# Designing an antibody Fv against a ribosomal protein L11 methyltransferase

The target was the 50S ribosomal protein L11 methyltransferase of a Dehalococcoidia bacterium, and the sequence used may represent just one domain of it.

Target sequence: MAWQELSITVPHEYVEPVSYLFSRYGKGLSTELAARGQVLLRTYVTTGSRQRMARIDVGIRLIASIEPIGELQIHELPEDEDWQNAWKSHFRILRIGKNLVIKPPGWN

The site lay on two helical stretches, from Tyr14 to Tyr25 and from Arg50 to Ile66. It mixed nonpolar residues such as Leu21, Val58, Leu62 and Ile63 with charged ones, including Glu16, Asp57 and the arginines at 24, 50, 55 and 61.

Starting Fv: VH: EVQLVESGGGLVQPGGSLRLSCAASGFTLSNYLMHWVRQAPGKGLEWVASISSGSSSTSYADSVKGRFTISADTSKNTAYLQMNSLRAEDTAVYYCARNPGFDFFGLLTPDQLGIYWGQGTLVTVSS VL: DIQMTQSPSSLSASVGDRVTITCRASQSIYDDLAWYQQKPGKAPKLLIYSASYLQSGVPSRFSGSRSGTDFTLTISSLQPEDFATYYCQQYESLRWTFGQGTKVEIK

Predicted structure:
């Protein structure tokens, strides 16, 4: 079963809504600074998770209807064990504003 | 105002085909998940199919899988239900409905958060 | 699929009575539950969304609440126009499921 990486770059004001969307419907969450005032967010779904993909897509479209944001990017990932283990080892602490920390879904 | 209007219902013999239409206004179809729900005479509500036209994702109830196809034409803001190999048990009023938008910390309006239904179209499958 | 168990299947009540209808989900659906009113020959009318939020234009005698996977629709003072069948519906899953309905009859 292949995995897909979903990613999007958004203005800092929209990091919270996208983080919530990715955390609820995707597996894992990572963030990193991109350009000034822009944040790159990532999550993961399996190729068989059509409900999760649909939920994320329409959620992004609804946020985009308020203000232009980056386009949702979808990349299929290799089906080898090493990438899956590497993803789990790349836990990240998300900062939304100066005081919020969010863990990936599935990590307590 | 958000409005959904179904059409295309009618009388058809078993094994026949019909195509239902759901014309949407007051919102952009590709920003929402859309559903078909049916209600047989004197019975409750049964979900039939869903589509996200944005991601080209579809799902179907087991009772219709392989016989029904949900689709959308975003240029016409219209969803469709193609029904093939119809059976007597498919007799029902068919409604289209819009999934509610996801609340993003108060970013969406009440119209975007609402669940909206059409008035329904009757499909009768009888010899 | 998520099963929605609605009770009772029917009830009779007098104008002015407090009426309670319950719905239980077979797994967590968060607050993604709607209540509908349906009269013969009409489409379902949304009363409550997100378990407890009143839809615009719906009388304030209608209210909804949640406790875990148990959901309740309450009509605080039944009116003659409230004669109808009521359905709960979960929309947490894209595979929507509905309760079997509760027919409310006015004595």

All structures and binding outcomes here were predicted by computation, and none was measured. Each mutant was made from, and compared with, the parent sequence, meaning the best design up to that point. Antibody residues are marked VH or VL and numbered sequentially along each chain; residues without a chain label belong to the target.

## 1. VH S52I, VL Y30S and VL E92D

The combination of VH S52I, VL Y30S and VL E92D came out far behind in the prediction. In the parent, VH Ser52 in CDR-H2 grazed Ala54, Asp57 and Val58, VL Tyr30 rested against Arg24, and VL Glu92 made a backbone hydrogen bond to Arg55. The mutant could not be placed reliably on the target, leaving no new contacts to interpret and no way to single out one mutation.

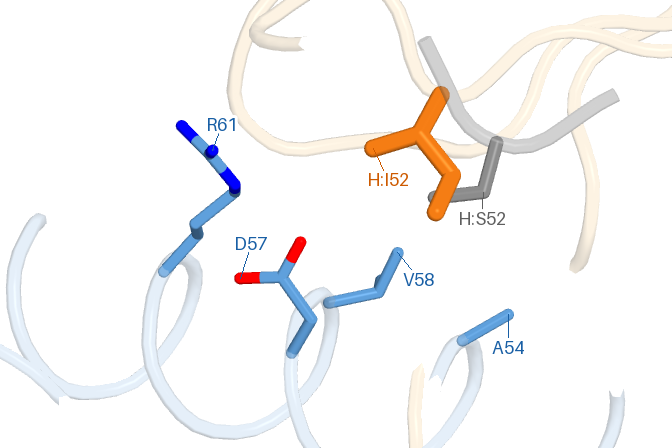
VH S52I is shown near Ala54, Asp57, Val58 and Arg61, with the old side chain in gray, the new one in orange and target residues in blue. Each close-up shows one of several predicted models, with close polar atoms joined by dashes; a bond that most other predictions lack is treated as absent in the text.

## 2. VH S57I

With VH S57I, predicted affinity increased. The serine in CDR-H2 had only brushed Arg50 and Ala54, whereas isoleucine packed against both and against Met53. A larger nonpolar side chain probably covered this patch better, since even arginine offers a hydrocarbon stem to lean on. The gain came despite VH Phe102 losing contact with Arg24 and VH Phe104 with Leu21. This mutant became the parent sequence.

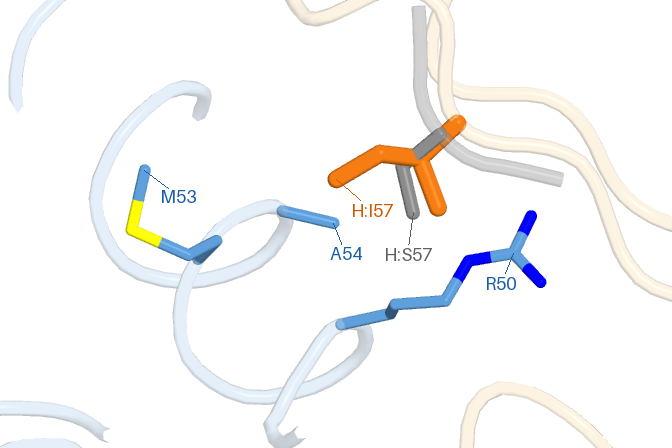
VH S57I is drawn with Arg50, Met53 and Ala54.

## 3. VH N99E, VH G101P and VL D31S

Together, VH N99E, VH G101P and VL D31S came out ahead in the prediction. In CDR-H3, VH Asn99 had scarcely reached Arg55, and glutamate formed a salt bridge with it. VH Gly101 had skimmed Leu62, and proline settled against it, perhaps stiffening the loop as well. VL position 31 made no consistent contact in either form.

Nearby, VH Phe102 regained Arg24, VH Phe104 regained Leu21, and VH Leu108 met Leu62. The salt bridge and the fuller packing were both plausible contributors, but their shares could not be separated. All three mutations were carried forward.

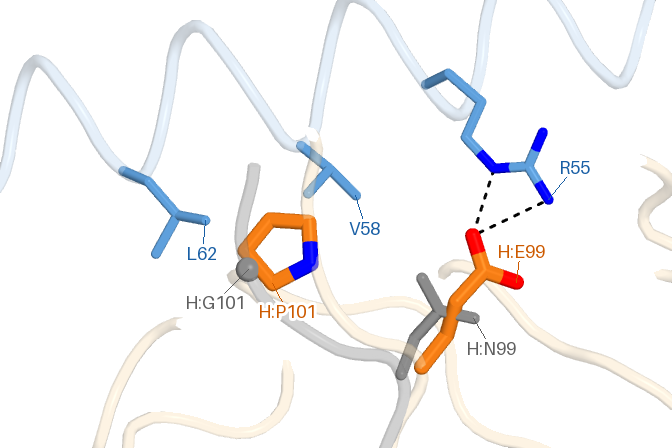
VH G101P and VH N99E appear alongside Arg55, Val58 and Leu62.

## 4. VL E92L

VL E92L left predicted affinity about the same. In this parent, the CDR-L3 glutamate made a salt bridge with Arg24 and hydrogen bonds to Gln51 and Arg55. Leucine kept only the backbone bond to Arg55, and VH Phe105 drifted from Glu16. The glutamate's side-chain interactions apparently added little, possibly because water competes well for such polar groups. The parent sequence was retained.

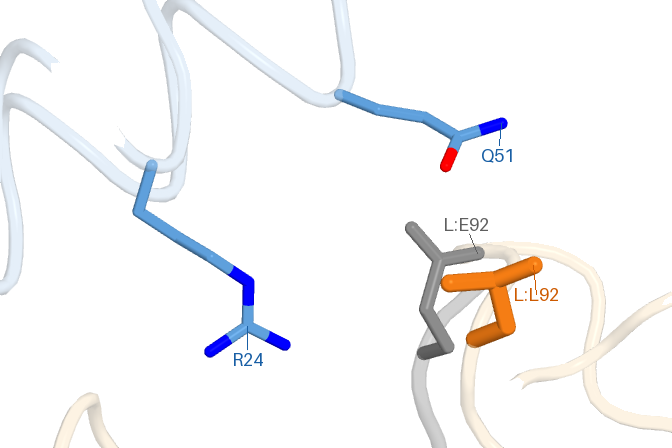
VL E92L is shown with Arg24 and Gln51.

## 5. VH I57D

Predicted affinity decreased with VH I57D. Aspartate formed a salt bridge with Arg50 but gave up the isoleucine's packing against Arg50, Met53 and Ala54, while VH Phe105 lost Glu16. Taken with the earlier gain over serine, this suggested that nonpolar coverage was worth more here than a complementary charge. VH Ile57 stayed.

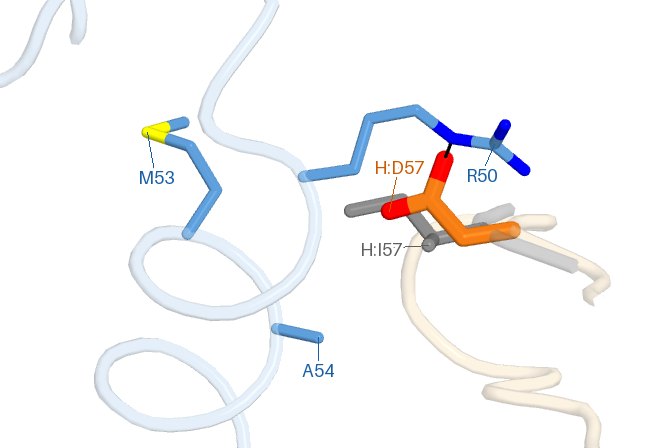
VH I57D is seen beside Arg50, Met53 and Ala54.

## 6. VH S52P

VH S52P fell behind the parent in the prediction. Proline pressed against Ala54, which serine had only grazed, but its CDR-H2 neighbors suffered: VH Ser55 lost Asp57 and VH Ile57 lost Met53. The ring may have crowded or reshaped the loop, so that a local gain disturbed more useful contacts. The serine was kept.

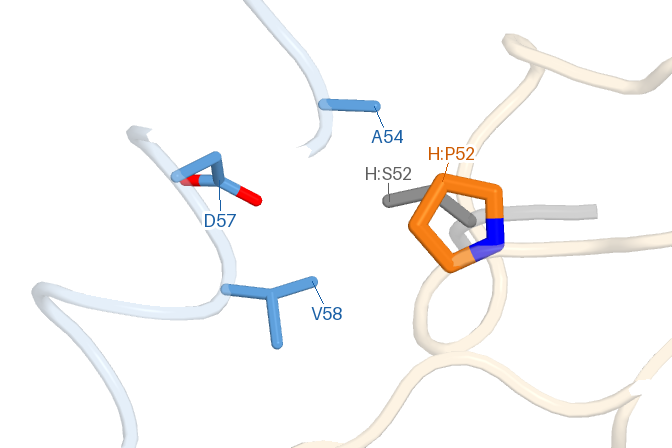
VH S52P is drawn with Ala54, Asp57 and Val58.

## 7. VH F104R, VL Y30F and VL S93N

For VH F104R with VL Y30F and VL S93N, predicted affinity decreased sharply. VH Phe104 had spanned both helical stretches, contacting Pro17, Leu21, Gly59 and Ile63, whereas arginine lay against Tyr20 instead. VH Phe102 also lost Leu21 and Tyr25, and VH Leu107 lost Tyr14, although VH Phe105 gained Pro17 and VH Leu108 gained Ile66.

VL Phe30 preserved the tyrosine's contact with Arg24. VL Asn93 packed against Gln51 and made a backbone hydrogen bond to Arg55, both barely within the serine's reach. Putting a charge at a hydrophobic position in CDR-H3 was the likeliest cause, though it was not tested alone. None of the mutations was kept.

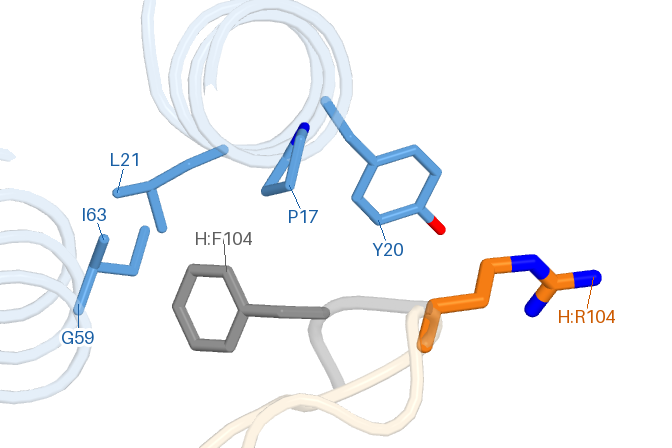
VH F104R is shown among Pro17, Tyr20, Leu21, Gly59 and Ile63.

## 8. VH G54R

The VH G54R mutant came out behind in the prediction. Glycine in CDR-H2 had made a backbone hydrogen bond to Arg61. Arginine lost that bond and lay against Arg61, bringing positive charges together, while VH Ser55 lost Asp57 and VH Phe105 lost Glu16. Repulsion, or the loss of glycine's backbone freedom, could have explained the decline. The parent was unchanged.

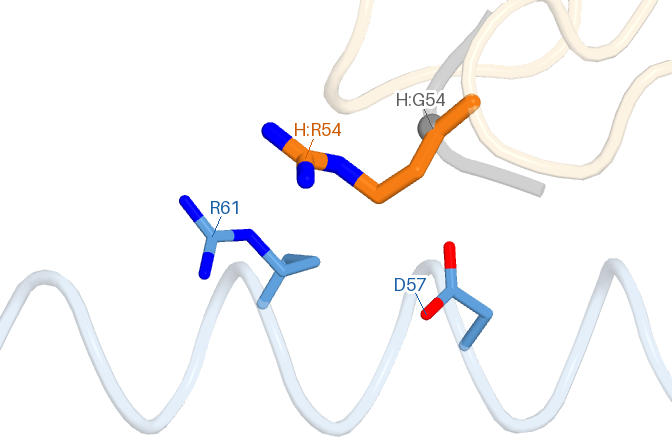
VH G54R appears with Asp57 and Arg61.

## 9. VH I57Y, VH P101A and VH D103K

Combining VH I57Y, VH P101A and VH D103K decreased predicted affinity. Tyrosine kept Arg50 and Ala54 but exchanged Met53 for Gln51. Alanine hardly reached Leu62, where proline had packed, and VH position 103 had no stable contact with either charge.

VH Ser55 gained Ala54 and VL Leu94 gained Arg55, but VH Leu33, VH Phe102 and VH Phe104 lost Arg55, Arg24 and Gly59, respectively. Looser packing was a reasonable explanation, without pointing to any one mutation. The set was dropped.

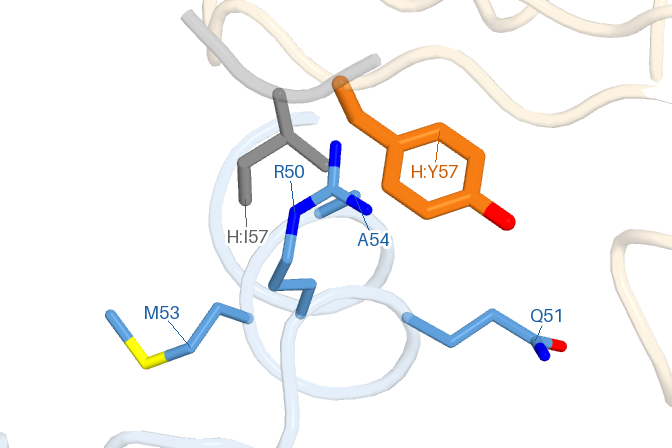
VH I57Y is drawn beside Arg50, Gln51, Met53 and Ala54.

## 10. VH F104L and VH F105D

The pair VH F104L and VH F105D increased predicted affinity. Leucine retained the phenylalanine's contacts with Leu21, Gly59 and Ile63, giving up Pro17. At VH position 105, phenylalanine had leaned on Glu16, whereas aspartate packed against Pro17 and Tyr20.

The aspartate also sat near the like charge of Glu16, so the contacts did not readily explain the gain. Smaller side chains may have let CDR-H3 seat more comfortably. Both mutations entered the parent sequence.

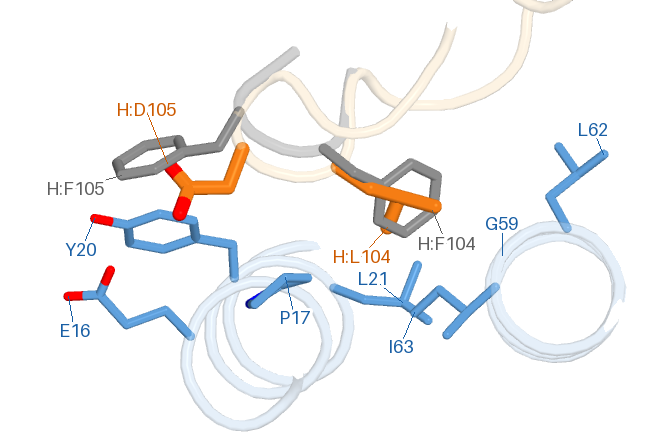
VH F104L and VH F105D are shown with Glu16, Pro17, Tyr20, Leu21, Gly59, Leu62 and Ile63.

## 11. VH L108Q

VH L108Q brought a large decrease in predicted affinity. The CDR-H3 leucine had packed against Leu62, which glutamine only skimmed. The effect spread along the loop, with VH Leu104 losing Leu21 and Gly59 and VH Asp105 losing Pro17. This suggested that the leucine helped hold the loop against the target in a way that a polar side chain of similar size could not. It was retained.

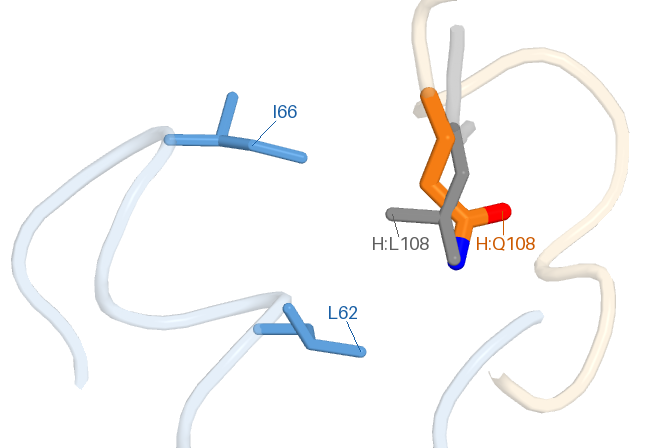
VH L108Q is seen with Leu62 and Ile66.

## 12. VH S52D and VL L94F

With VH S52D and VL L94F, the design came out far behind in the prediction. VH Ser52 had sat at the edge of Ala54 and Asp57, while VL Leu94 had packed against Gln51 and bonded to it through the backbone. No trustworthy binding arrangement emerged for the mutant. Aspartate might have been repelled by Asp57, or phenylalanine might have been too bulky, but both ideas remained conjecture. Neither mutation was kept.

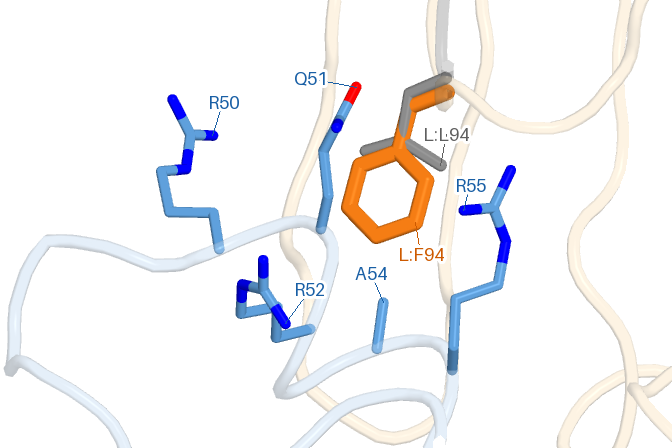
VL L94F, laid onto the parent's pose, is drawn with Arg50, Gln51, Arg52, Ala54 and Arg55.

## 13. VH S30K, VL E92S and VL S93G

The mutations VH S30K, VL E92S and VL S93G made little difference to predicted affinity. In CDR-H1, lysine packed against Arg61, which serine had barely met, but brought a like charge with it. VL Ser92 replaced the salt bridge to Arg24 with a hydrogen bond and kept the backbone bond to Arg55. VL Gly93 traded the serine's hydrogen bond to Gln51 for a backbone bond to Arg55.

Opposing effects could have canceled, but the result agreed with VL E92L in suggesting that this salt bridge was dispensable. The parent stood.

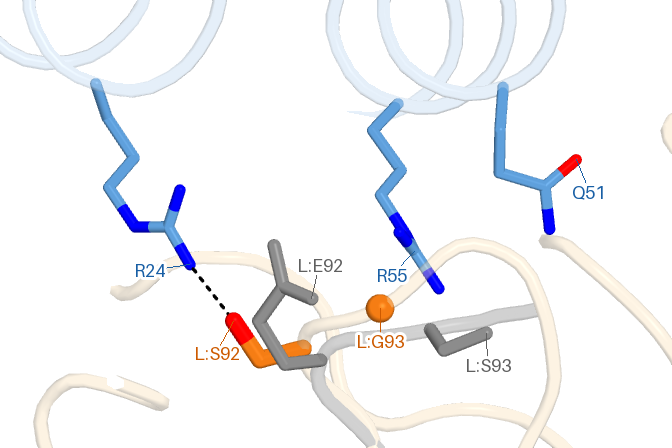
VL E92S and VL S93G appear with Arg24, Gln51 and Arg55.

## 14. VH G54D, VH L104Q and VH L107M

Predicted affinity decreased greatly for VH G54D with VH L104Q and VH L107M. In the parent, VH Gly54 had bonded to Arg61 through the backbone, VH Leu104 had covered Leu21, Gly59 and Ile63, and VH Leu107 had covered Tyr14, Pro17 and Ile66. The mutant's position on the target was too uncertain to assign contacts. Glutamine in a nonpolar pocket and the loss of glycine were both suspects, though neither was isolated. All three were discarded.

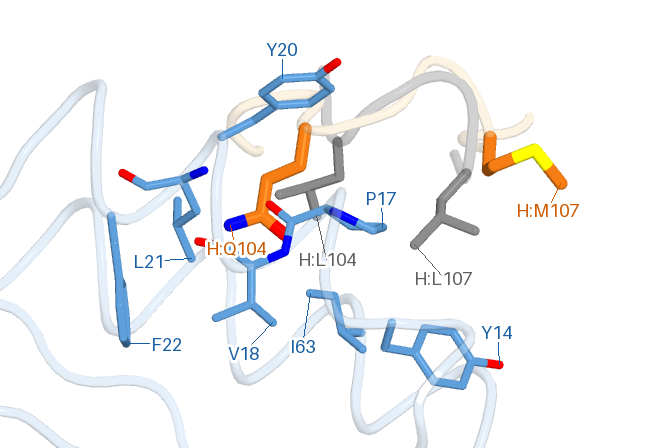
VH L104Q and VH L107M, laid onto the parent's pose, are shown with Tyr14, Pro17, Val18, Tyr20, Leu21, Phe22 and Ile63.

## 15. VH N31Y

VH N31Y came out about level with the parent in the prediction. The CDR-H1 asparagine had contacted Arg61, and tyrosine extended this to Leu62 and Ser65, while VH Asp105 lost Pro17. The added coverage may have been offset by that loss or been too peripheral to matter. The asparagine stayed.

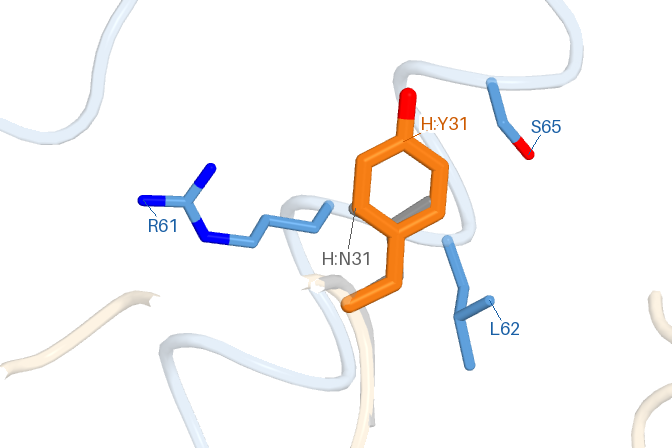
VH N31Y is drawn with Arg61, Leu62 and Ser65.

## 16. VH P101E

After VH P101E, predicted affinity decreased steeply. Glutamate still packed against Leu62, as proline had, and the other shifts were modest: VH Leu107 gained Ile63 and VH Leu104 lost Gly59. Contacts alone did not account for so large a drop. Placing a carboxylate against a nonpolar surface, or releasing proline's constraint on the loop, may have been responsible. The proline was kept.

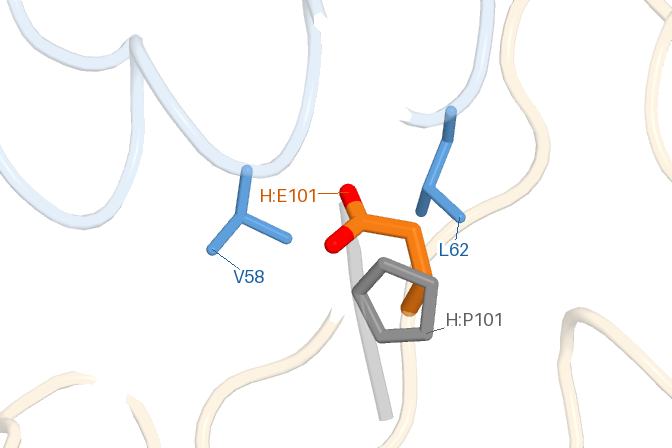
VH P101E is shown next to Val58 and Leu62.

## 17. VH L104F and VL Y30K

VH L104F together with VL Y30K left predicted affinity essentially unchanged. Phenylalanine kept the leucine's contacts and recovered Pro17, while VH Asp105 moved away from Pro17 and Glu16, and VH Leu33 lost Arg55. Lysine lay against Arg24, as tyrosine had, despite the like charge. Unless the mutations offset each other, either hydrophobic residue suited VH position 104. The parent was retained.

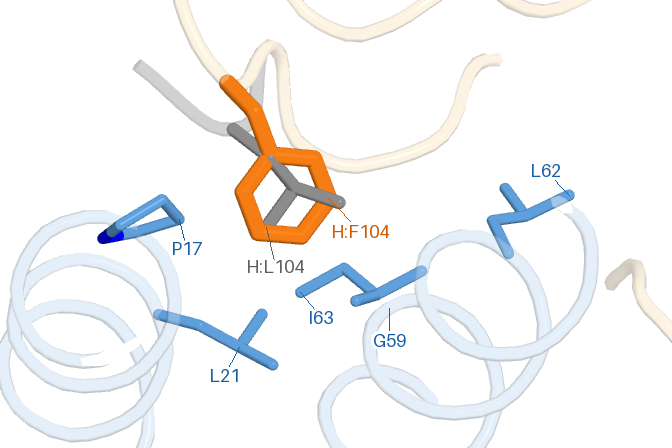
VH L104F appears among Pro17, Leu21, Gly59, Leu62 and Ile63.

## The final design and what the target wanted

The best design was mutant 10, carrying VH S57I, N99E, G101P, F104L and F105D, plus VL D31S. It came out far ahead of the starting Fv in the prediction, with a confidently modeled interface.

Final Fv: VH: EVQLVESGGGLVQPGGSLRLSCAASGFTLSNYLMHWVRQAPGKGLEWVASISSGSSITSYADSVKGRFTISADTSKNTAYLQMNSLRAEDTAVYYCAREPPFDLDGLLTPDQLGIYWGQGTLVTVSS VL: DIQMTQSPSSLSASVGDRVTITCRASQSIYSDLAWYQQKPGKAPKLLIYSASYLQSGVPSRFSGSRSGTDFTLTISSLQPEDFATYYCQQYESLRWTFGQGTKVEIK

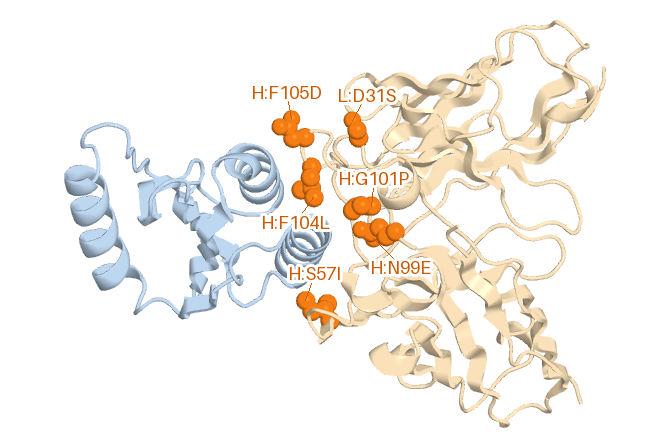
The whole final complex is shown with the target in pale blue, the binder in pale orange and the side chains that differ from the start as orange spheres.

The predictions favored a largely hydrophobic CDR-H3 spanning both helical stretches. It had leucine or phenylalanine at VH 104 against Leu21, Gly59 and Ile63, with VH Pro101 and VH Leu108 against Leu62. VH Phe102 covered Tyr20, Leu21, Arg24 and Tyr25, and VH Leu107 covered Tyr14, Pro17 and Ile66, though neither was varied alone. In CDR-H2, the preference was for isoleucine at VH 57 over Arg50, Met53 and Ala54, with small residues preserved at VH Ser52 and VH Gly54.

Acidic residues at VH 99, paired with Arg55, and at VH 105 belonged to favored combinations, but their individual value was unresolved. VL Asp32 kept a salt bridge to Arg24 that was never tested, while CDR-L3 supplied backbone hydrogen bonds to Gln51 and Arg55. VH 31 and VL 92 tolerated quite different side chains.

The predictions argued against polar or charged replacements at VH 101 and 108, and probably at VH 104. They also disfavored proline at VH 52, arginine at VH 54 facing Arg61, and trading the nonpolar packing at VH 57 for a salt bridge.